The target was a DUF7738 domain-containing protein from Flavobacterium, possibly a single domain of a larger chain. Its site spanned several strands and neighbouring loops, and the binder was a nanobody. All structures and effects on binding described here came from computation, not from laboratory measurement.

Target sequence: MKKFILLLLIAFSTSFYAQENTRVEFNKNSELMINASIINNETTFTKFVEIVGGQPELIKESKNGVKTYFYSKNGLVFKTNKDKLTMIGFNYNWDGDKSFPNTTFTGVVVIGTVQLDTNTTKEFMKKNDFLTFDNLFLELFAAKSKNTVIMVGYKNDKITQLGFEFQ

Starting nanobody: QVQLVESGGGLVQAGGSLRLSCTASGYTDSIKAMAWYRQAPGKERELVAAISDDGITSYADSVKGRFTISRDNTKNTVSLQMDSLKPEDTAVYYCNARESTKLFSDGREFWGQGTQVTVSS

The two are predicted to dock like this:
């Protein structure tokens, strides 16, 4: 019994630890990678779940067939249209946007050399050295890198959410 | 349906002023923010100024201190006061309205037809 409990705790810790250590990288070649696997507009639901290592807790479908998948415990959301990834989003400081989970992303996001966290400011994001973020609307900023739009929101000069939209 | 109509554009000498106005009509209860964008020939459309329904504003760096976005008492009209105009401000100015100020929202976005602003040297 105690050996079985230990194996269960180890397996649970490994799974939970892998989910919490999800590494996201966007590089100068406009490649978005999750756990060293490339993520783009050809990525399917099944492939995304395999890469992240876990199932979403909530799935919503819109009238036009777009599906939104929430990792409600991990601050992660993604959308598909016809089983092709269109958007992935990460919550840091939730500001009431129900398009995102209200939890902070439990992994790491790196854009070039800049690692993001809940204290990321507009000025800190400028240190990425290859993306130029333009003010899109109010406190919403965007940069374009080939076929990918990177969007960042702020409140009180702290990041709220980060998003990648594939064309 | 929401319709946006711009007015107040024209020709002005550098250092002068213009006031743009944009009136929203139709089913406007869902509008959360309005903005002015501009597009010069051969350039991408860019944000100039935005204002939310609760009065939060933002400005492009190139216009800060010279332009002021405001709304009138009805909240259906948004104005852009443009002072100390430069030739580089020459563009078509577009009114914009949005049902959301949030990232990746499914809210609708509406555009006016645009009004020309020409600043001569």
């Amino acid at each position: 019994m105690k050996k079985f409990i230990l194996l269960l705790l180890i397996a649970f810790s490994t799974s939970f630890y892998a989910q919490e250590n999800t590494r996201v990288e966007f590089n100068k070649n406009s490649e978005l990678m999750i756990n060293a696997s490339i993520i783009n507009n050809e990525t399917t639901f099944t492939k995304f779940v395999e890469i992240v290592g876990g199932q979403p807790e909530l799935i919503k479908e819109s009238k036009n067939g777009v599906k939104t998948y929430f990792y409600s415990k991990n601050g992660l959301v993604f959308k598909t249209n016809k089983d092709k990834l269109t958007m992935i989003g990460f919550n840091y400081n939730w500001d009431g946007d129900k398009s995102f989970p209200n939890t902070t992303f439990t992994g790491v996001v790196v854009i070039g050399t800049v690692q993001l966290d809940t204290n990321t400011t507009k000025e800190f994001m400028k240190k990425n050295d290859f993306l130029t973020f333009d003010n899109l609307f109010l406190e919403l900023f965007a940069a374009k890198s080939k076929n990918t739009v990177i969007m960042v929101g702020y409140k009180n000069d702290k990041i709220t959410q980060l998003g990648f939209e594939f064309q | 349906q929401v319709q946006l109509v711009e007015s107040g554009g024209g020709l002005v000498q550098a250092g002068g002023s213009l006031r743009l106005s944009c009136t929203a009509s139709g089913y406007t209860d869902s509008i959360k923010a309005m903005a002015w964008y501009r597009q010069a020939p051969g350039k991408e459309r860019e944000l100039v100024a935005a204002i939310s329904d609760d009065g939060i504003t933002s400005y492009a760096d190139s216009v800060k201190g010279r332009f002021t976005i405001s709304r009138d008492n009805t909240k259906n009209t948004v104005s852009l006061q443009m002072d100390s105009l430069k030739p580089e401000d020459t563009a078509v100015y577009y009114c914009n309205a949005r049902e959301s100020t949030k990232l990746f929202s499914d809210g609708r976005e509406f555009w006016g037809q645009g009004t020309q602003v020409t600043v001569s040297s």

Residues are numbered sequentially along each chain, not by an antibody scheme. Initially, the binder's framework and CDR loops met the target's Asn135 to Leu138 stretch, while CDR3 also reached the region around target Phe100 and Met151. Each design was compared with its parent, the best sequence up to that point.

The first design was Arg98Gly + Lys102His, both in CDR3. Arg98 had rested against target Phe137, while Lys102 had formed a salt bridge and hydrogen bond with target Asp95 and touched Asp97. With these mutations, the binder was predicted to underperform its parent. No reliable binding mode emerged, and either change could have been responsible.

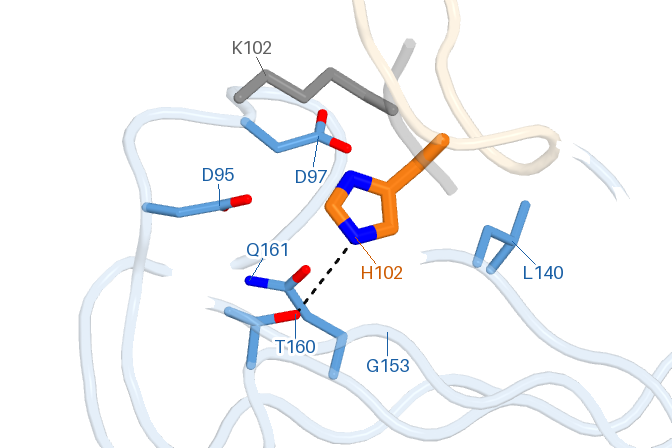
Lys102His near target Asp95, Asp97 and Gln161, with the old side chain gray, the new one orange and target residues blue. These views use one predicted model apiece and draw its polar contacts as dashes; the description keeps to bonds found in a majority of the models.

Next came Ala33Arg + Thr57Tyr. Ala33 in CDR1 had lain against target Phe137, and Thr57 in CDR2 had only grazed Leu138. Introducing the pair was predicted to weaken binding greatly. The model could not place the binder with confidence, perhaps because a much larger side chain crowded the interface.

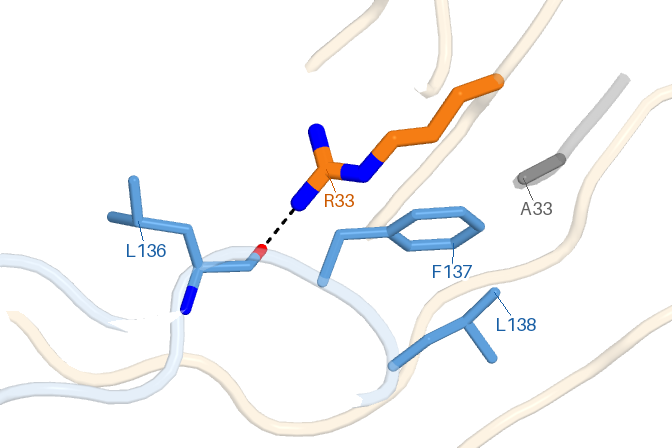
Ala33Arg beside target Leu136, Phe137 and Leu138.

Lys102His was then tried alone, replacing the lysine paired with target Asp95. In the model, it left the binder about as potent as its parent. His102 kept the contact with Asp97 but lost Asp95. The salt bridge therefore seemed dispensable, which pointed to Arg98Gly as the likelier problem in the first design.

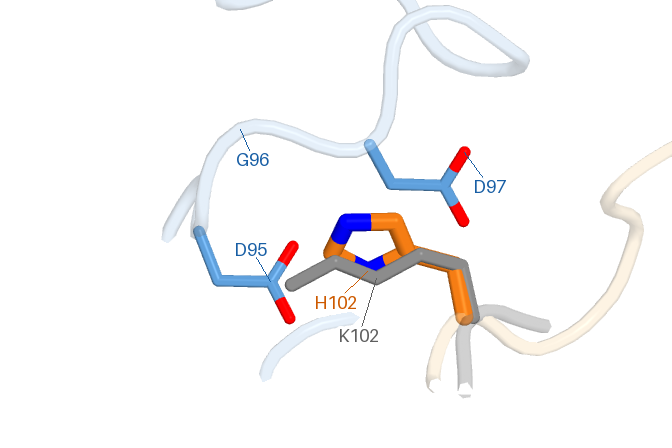
Lys102His beside target Asp95, Gly96 and Asp97.

Ala33Thr + Phe104His changed the alanine on target Phe137 and the CDR3 phenylalanine nestled among target Met87, Phe100, Met151 and Gly163. The computed call was weaker binding. The pose was uncertain. Both mutations brought polar groups to largely nonpolar surroundings, a plausible cost that could not be assigned to either alone.

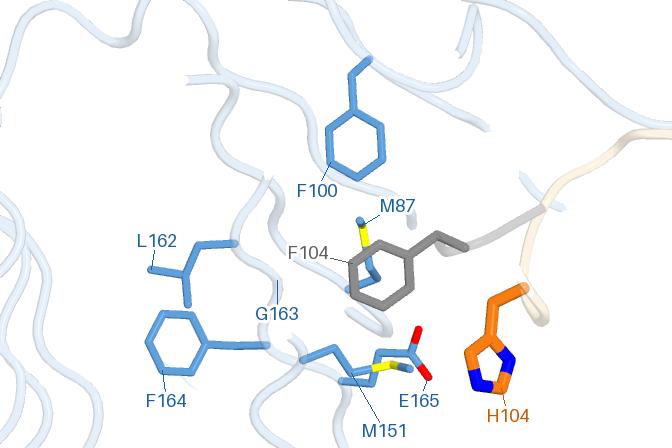
Phe104His among target Met87, Phe100, Met151 and Gly163.

In Ser58Gly + Arg98Val, the serine had touched target Leu138 and hydrogen-bonded to its backbone, and the arginine had leaned on Phe137. The pair was predicted to reduce affinity. No dependable pose was found, though glycine has no hydroxyl to offer and valine lacks arginine's reach.

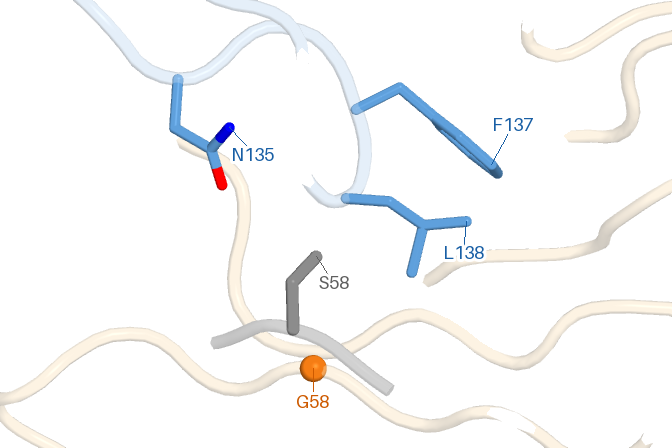
Ser58Gly near target Asn135, Phe137 and Leu138.

Ile56Leu + Phe104Ala altered a residue that skimmed target Leu138 and removed the ring lying against target Phe100 and Met151. The modelled binder appeared to bind about as tightly as its parent, which was retained. Leu56 remained peripheral. Ala104 kept only Phe100 of its former neighbours but made a backbone hydrogen bond to target Asp97, and binder Leu103 reached target Val152. These gains may have offset the missing ring.

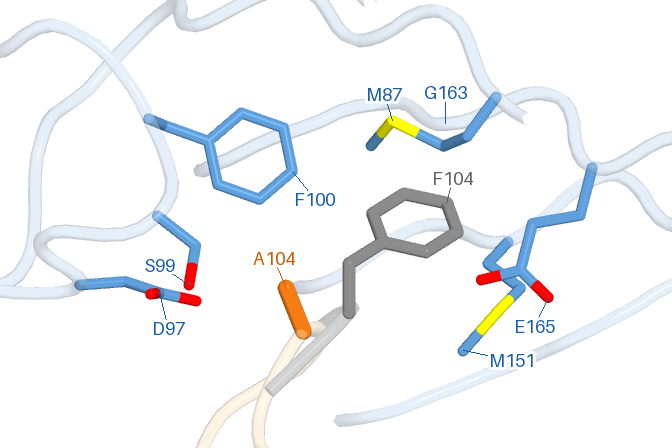
Phe104Ala near target Met87, Asp97, Phe100 and Met151.

Ile56Val + Leu103Met changed the same peripheral residue and a CDR3 leucine, which had contacted target Phe100, Leu140, Met151 and Gln161 and made a backbone hydrogen bond to Asp97. This binder was predicted to outbind its parent, and it became the new parent. Met103 lost the hydrogen bond but extended to target Val152 and Leu162, while binder Thr101 gained Phe137. Val56 still hardly met the target. The longer, flexible methionine probably filled the hydrophobic pocket better, although it was not tested separately.

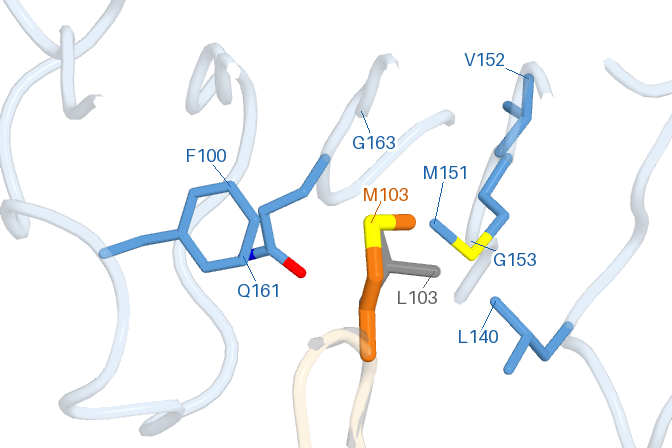
Leu103Met among target Phe100, Leu140, Met151, Val152 and Gln161.

Ser58Arg + Met103Lys replaced the serine bonded to target Leu138 and the methionine in that pocket. Binding was predicted to weaken sharply, and no trustworthy pose remained. Burying lysine's charge among nonpolar side chains would be costly, and arginine may also have been too bulky for the serine's place.

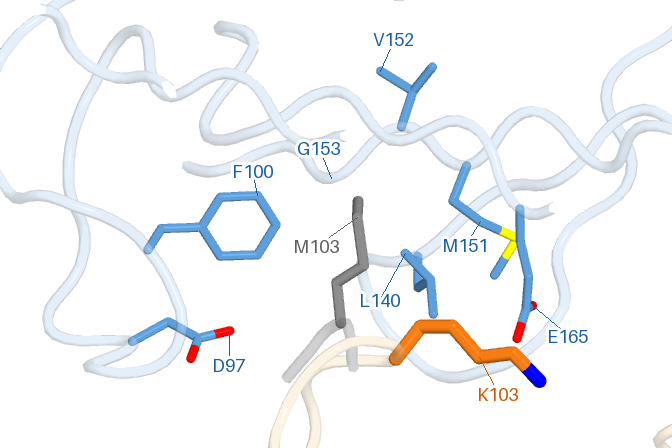
Met103Lys near target Phe100, Leu140, Met151 and Val152.

Met103Pro changed only the residue reaching from target Phe100 to Leu162. It rendered the modelled binder less potent. Pro103 held just Leu140 and Met151, and binder Phe104 lost target Phe100. New contacts, from binder Phe104 to target Glu165 and from binder Asp106 to target Lys79, apparently did not compensate. Proline was probably too short and rigid to fill the pocket.

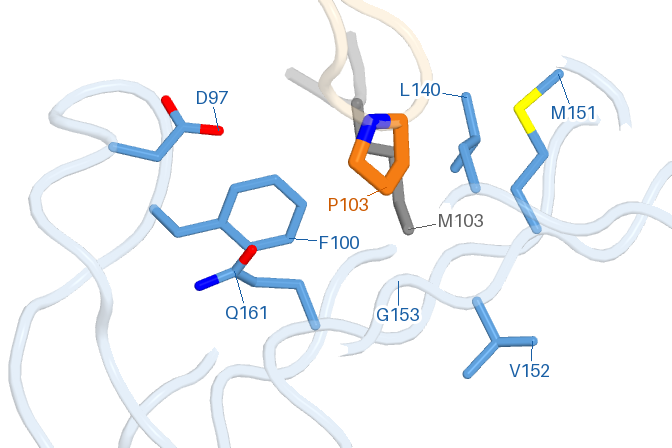
Met103Pro near target Phe100, Leu140, Met151 and Val152.

Lys102His + Met103Pro replaced both the lysine paired with target Asp95 and the pocket methionine. The prediction was weaker binding than the parent's. His102 hydrogen-bonded to Asp95, but Pro103 again reached only Leu140 and Met151, and binder Leu47 lost target Asn135. A polar contact next door did not seem to make up for an underfilled pocket.

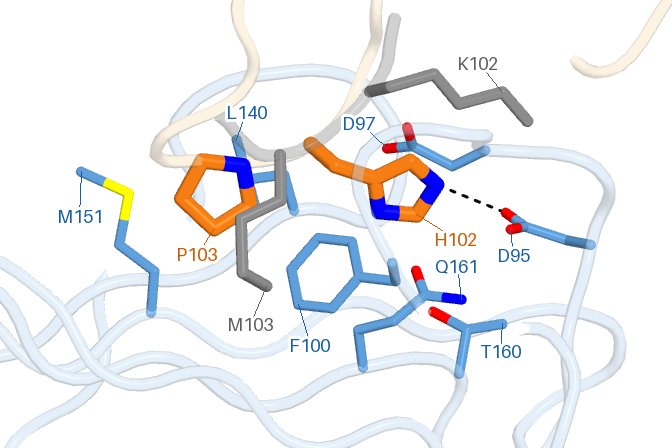
Met103Pro + Lys102His near target Asp95, Asp97, Leu140 and Met151.

Ser52Met + Arg98Asn changed a CDR2 serine that brushed target Leu138 and the arginine on Phe137. The pair was predicted to reduce affinity substantially. Met52 settled against Leu138, but Asn98 made no lasting contact, and binder Leu47 and Ala50 lost target Asn135 and Leu138, respectively. Every design lacking Arg98 had fared worse, suggesting that its long side chain helped hold Phe137, though it was never mutated alone.

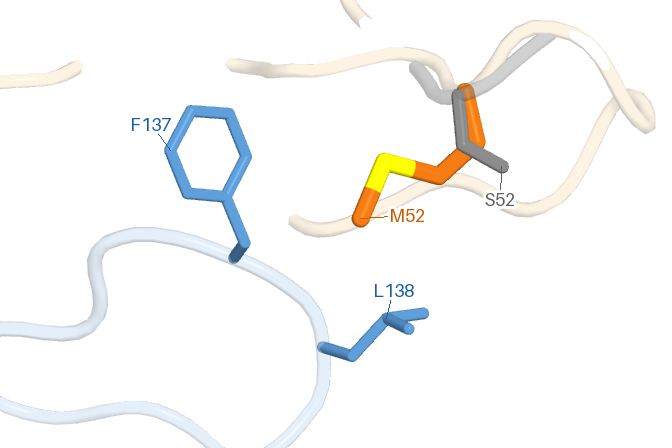
Ser52Met beside target Phe137 and Leu138, with the old binder laid onto the new pose.

Lys102His + Met103Gly again removed the partner of target Asp95, this time stripping away the pocket side chain too. The modelled binder appeared to bind far less tightly. Its pose shifted, with His102 hydrogen-bonding to target Asp97 and Gln161 and Gly103 scarcely touching anything. Binder Tyr37 lost its hydrogen bond to the backbone of target Leu136. Since Lys102His had been tolerated earlier, the emptied pocket was the likely cause.

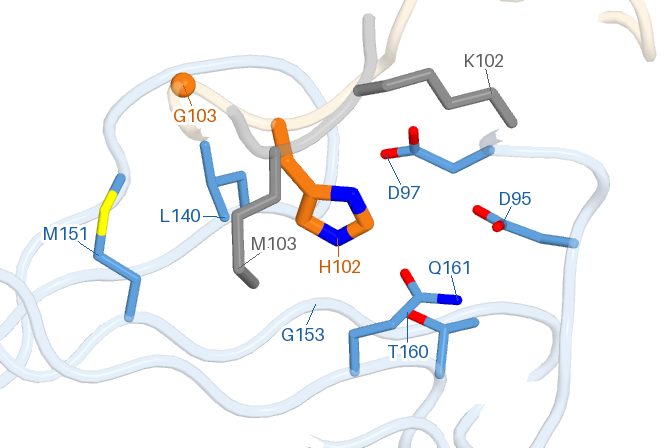
Met103Gly + Lys102His near target Asp97, Leu140, Met151 and Gln161.

Lys102Glu reversed the charge of the residue that paired with target Asp95 and touched Asp97. With it, the binder was predicted to outbind its parent, and the mutation was carried forward. Glu102 gave up the salt bridge and sat close to the like-charged Asp97, while binder Met103 gained a backbone hydrogen bond to Asp97. The loop may have settled more favorably, but the contacts did not fully explain the gain.

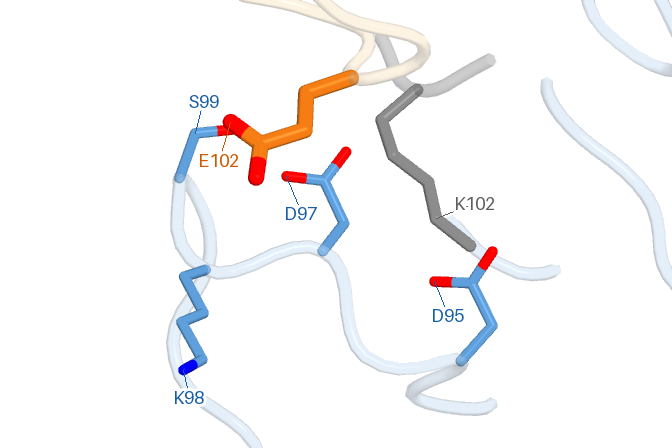
Lys102Glu beside target Asp95, Asp97, Lys98 and Ser99.

Ala50Asn + Phe104Lys followed. Ala50 in CDR2 had lain against target Phe137 and Leu138. In this parent, Phe104 touched target Val77, Met87, Ile88, Gly89, Phe100, Met151 and Gly163, and made a backbone hydrogen bond to Lys79. Binding was predicted to weaken greatly, with no credible pose. Either a polar amide or a charge could have been unwelcome on these nonpolar surfaces.

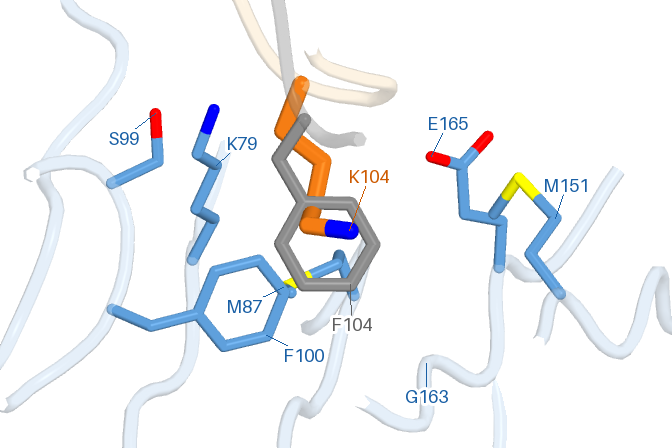
Phe104Lys near target Lys79, Met87, Phe100 and Met151.

Ala50Tyr changed only the small residue against target Phe137 and Leu138. It made the modelled binder much less potent. Tyr50 touched both, but binder Ala33 and Ala35 lost Phe137. The large ring probably acted as a wedge, keeping Phe137 away from those alanines.

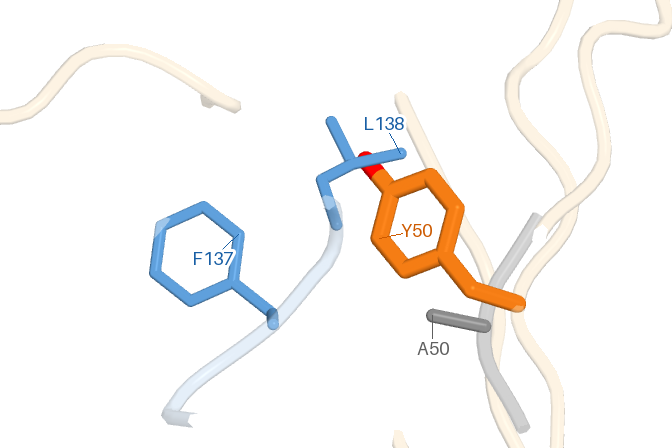
Ala50Tyr beside target Phe137 and Leu138.

Ser52Lys + Thr57Asn altered CDR2 residues that only skirted target Leu138. The pair was predicted to enhance affinity, and this design became the parent. Lys52 now rested on Leu138, presumably through its hydrocarbon stem, while Asn57 stayed marginal. That contact may have helped, but neither mutation was isolated, and Met52 had made the same contact in a much poorer design that also lacked Arg98.

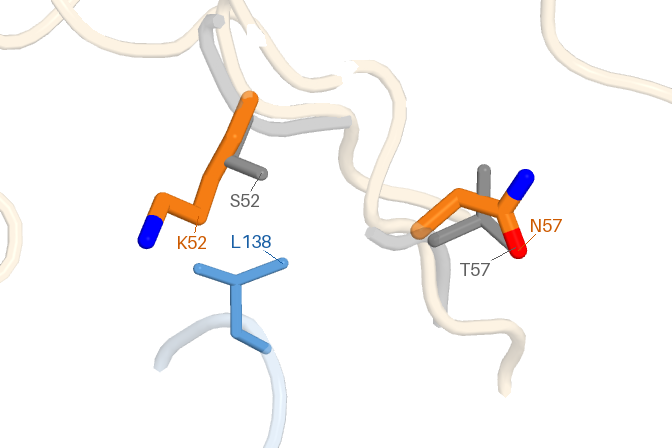
Ser52Lys + Thr57Asn beside target Leu138.

Ala50Ile + Asp106Glu enlarged the alanine on target Phe137 and Leu138 and lengthened a CDR3 aspartate that formed a salt bridge with target Lys79. The modelled binder appeared to bind less tightly. Glu106 kept the bridge and Ile50 kept its neighbours, but binder Ala33 and Ala35 again lost Phe137, and Tyr37 lost its bond to target Leu136. The resemblance to Ala50Tyr suggested crowding at position 50.

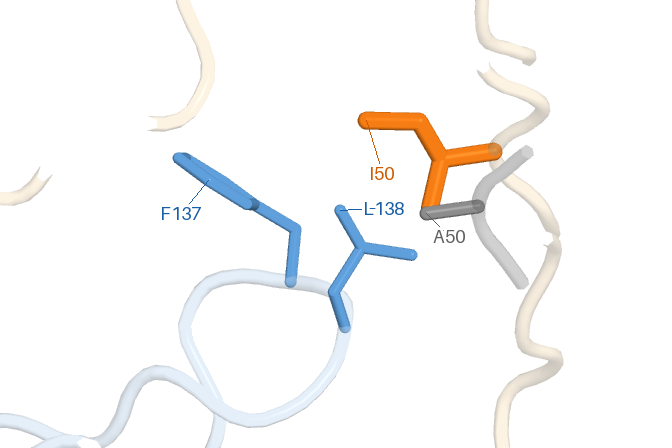
Ala50Ile beside target Phe137 and Leu138.

The best design overall carried Ser52Lys + Ile56Val + Thr57Asn + Lys102Glu + Leu103Met. It was predicted to bind far better than the starting nanobody, with a confidently modelled interface.

Final nanobody: QVQLVESGGGLVQAGGSLRLSCTASGYTDSIKAMAWYRQAPGKERELVAAIKDDGVNSYADSVKGRFTISRDNTKNTVSLQMDSLKPEDTAVYYCNARESTEMFSDGREFWGQGTQVTVSS

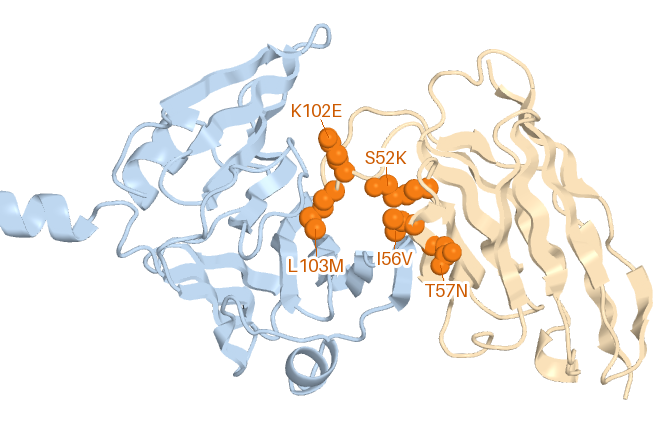
The whole final complex, with the target pale blue, the binder pale orange and side chains that differ from the start as orange spheres.

The predictions favored a close fit around target Phe137 and Leu138. That meant small side chains at binder positions 33, 35 and 50, Arg98 and Thr101 against Phe137, and Tyr37 and Ser58 hydrogen-bonding to the target backbone. A long side chain at binder position 52 could also reach Leu138, while positions 56 and 57 stayed peripheral.

In CDR3, the predictions favored a long, flexible, nonpolar residue at position 103, with methionine filling the pocket at target Phe100, Leu140 and Met151. Phe104 covered the adjacent hydrophobic surface, although alanine was tolerated in one design, and an acid at 106 paired with target Lys79. Position 102 did best as glutamate and needed no salt bridge to target Asp95. The clearest things to avoid were bulk at binder position 50 and a short side chain at 103. Paired mutations also argued, less directly, against replacing Arg98 or Ser58, enlarging Ala33, or putting a charge at 103 or 104.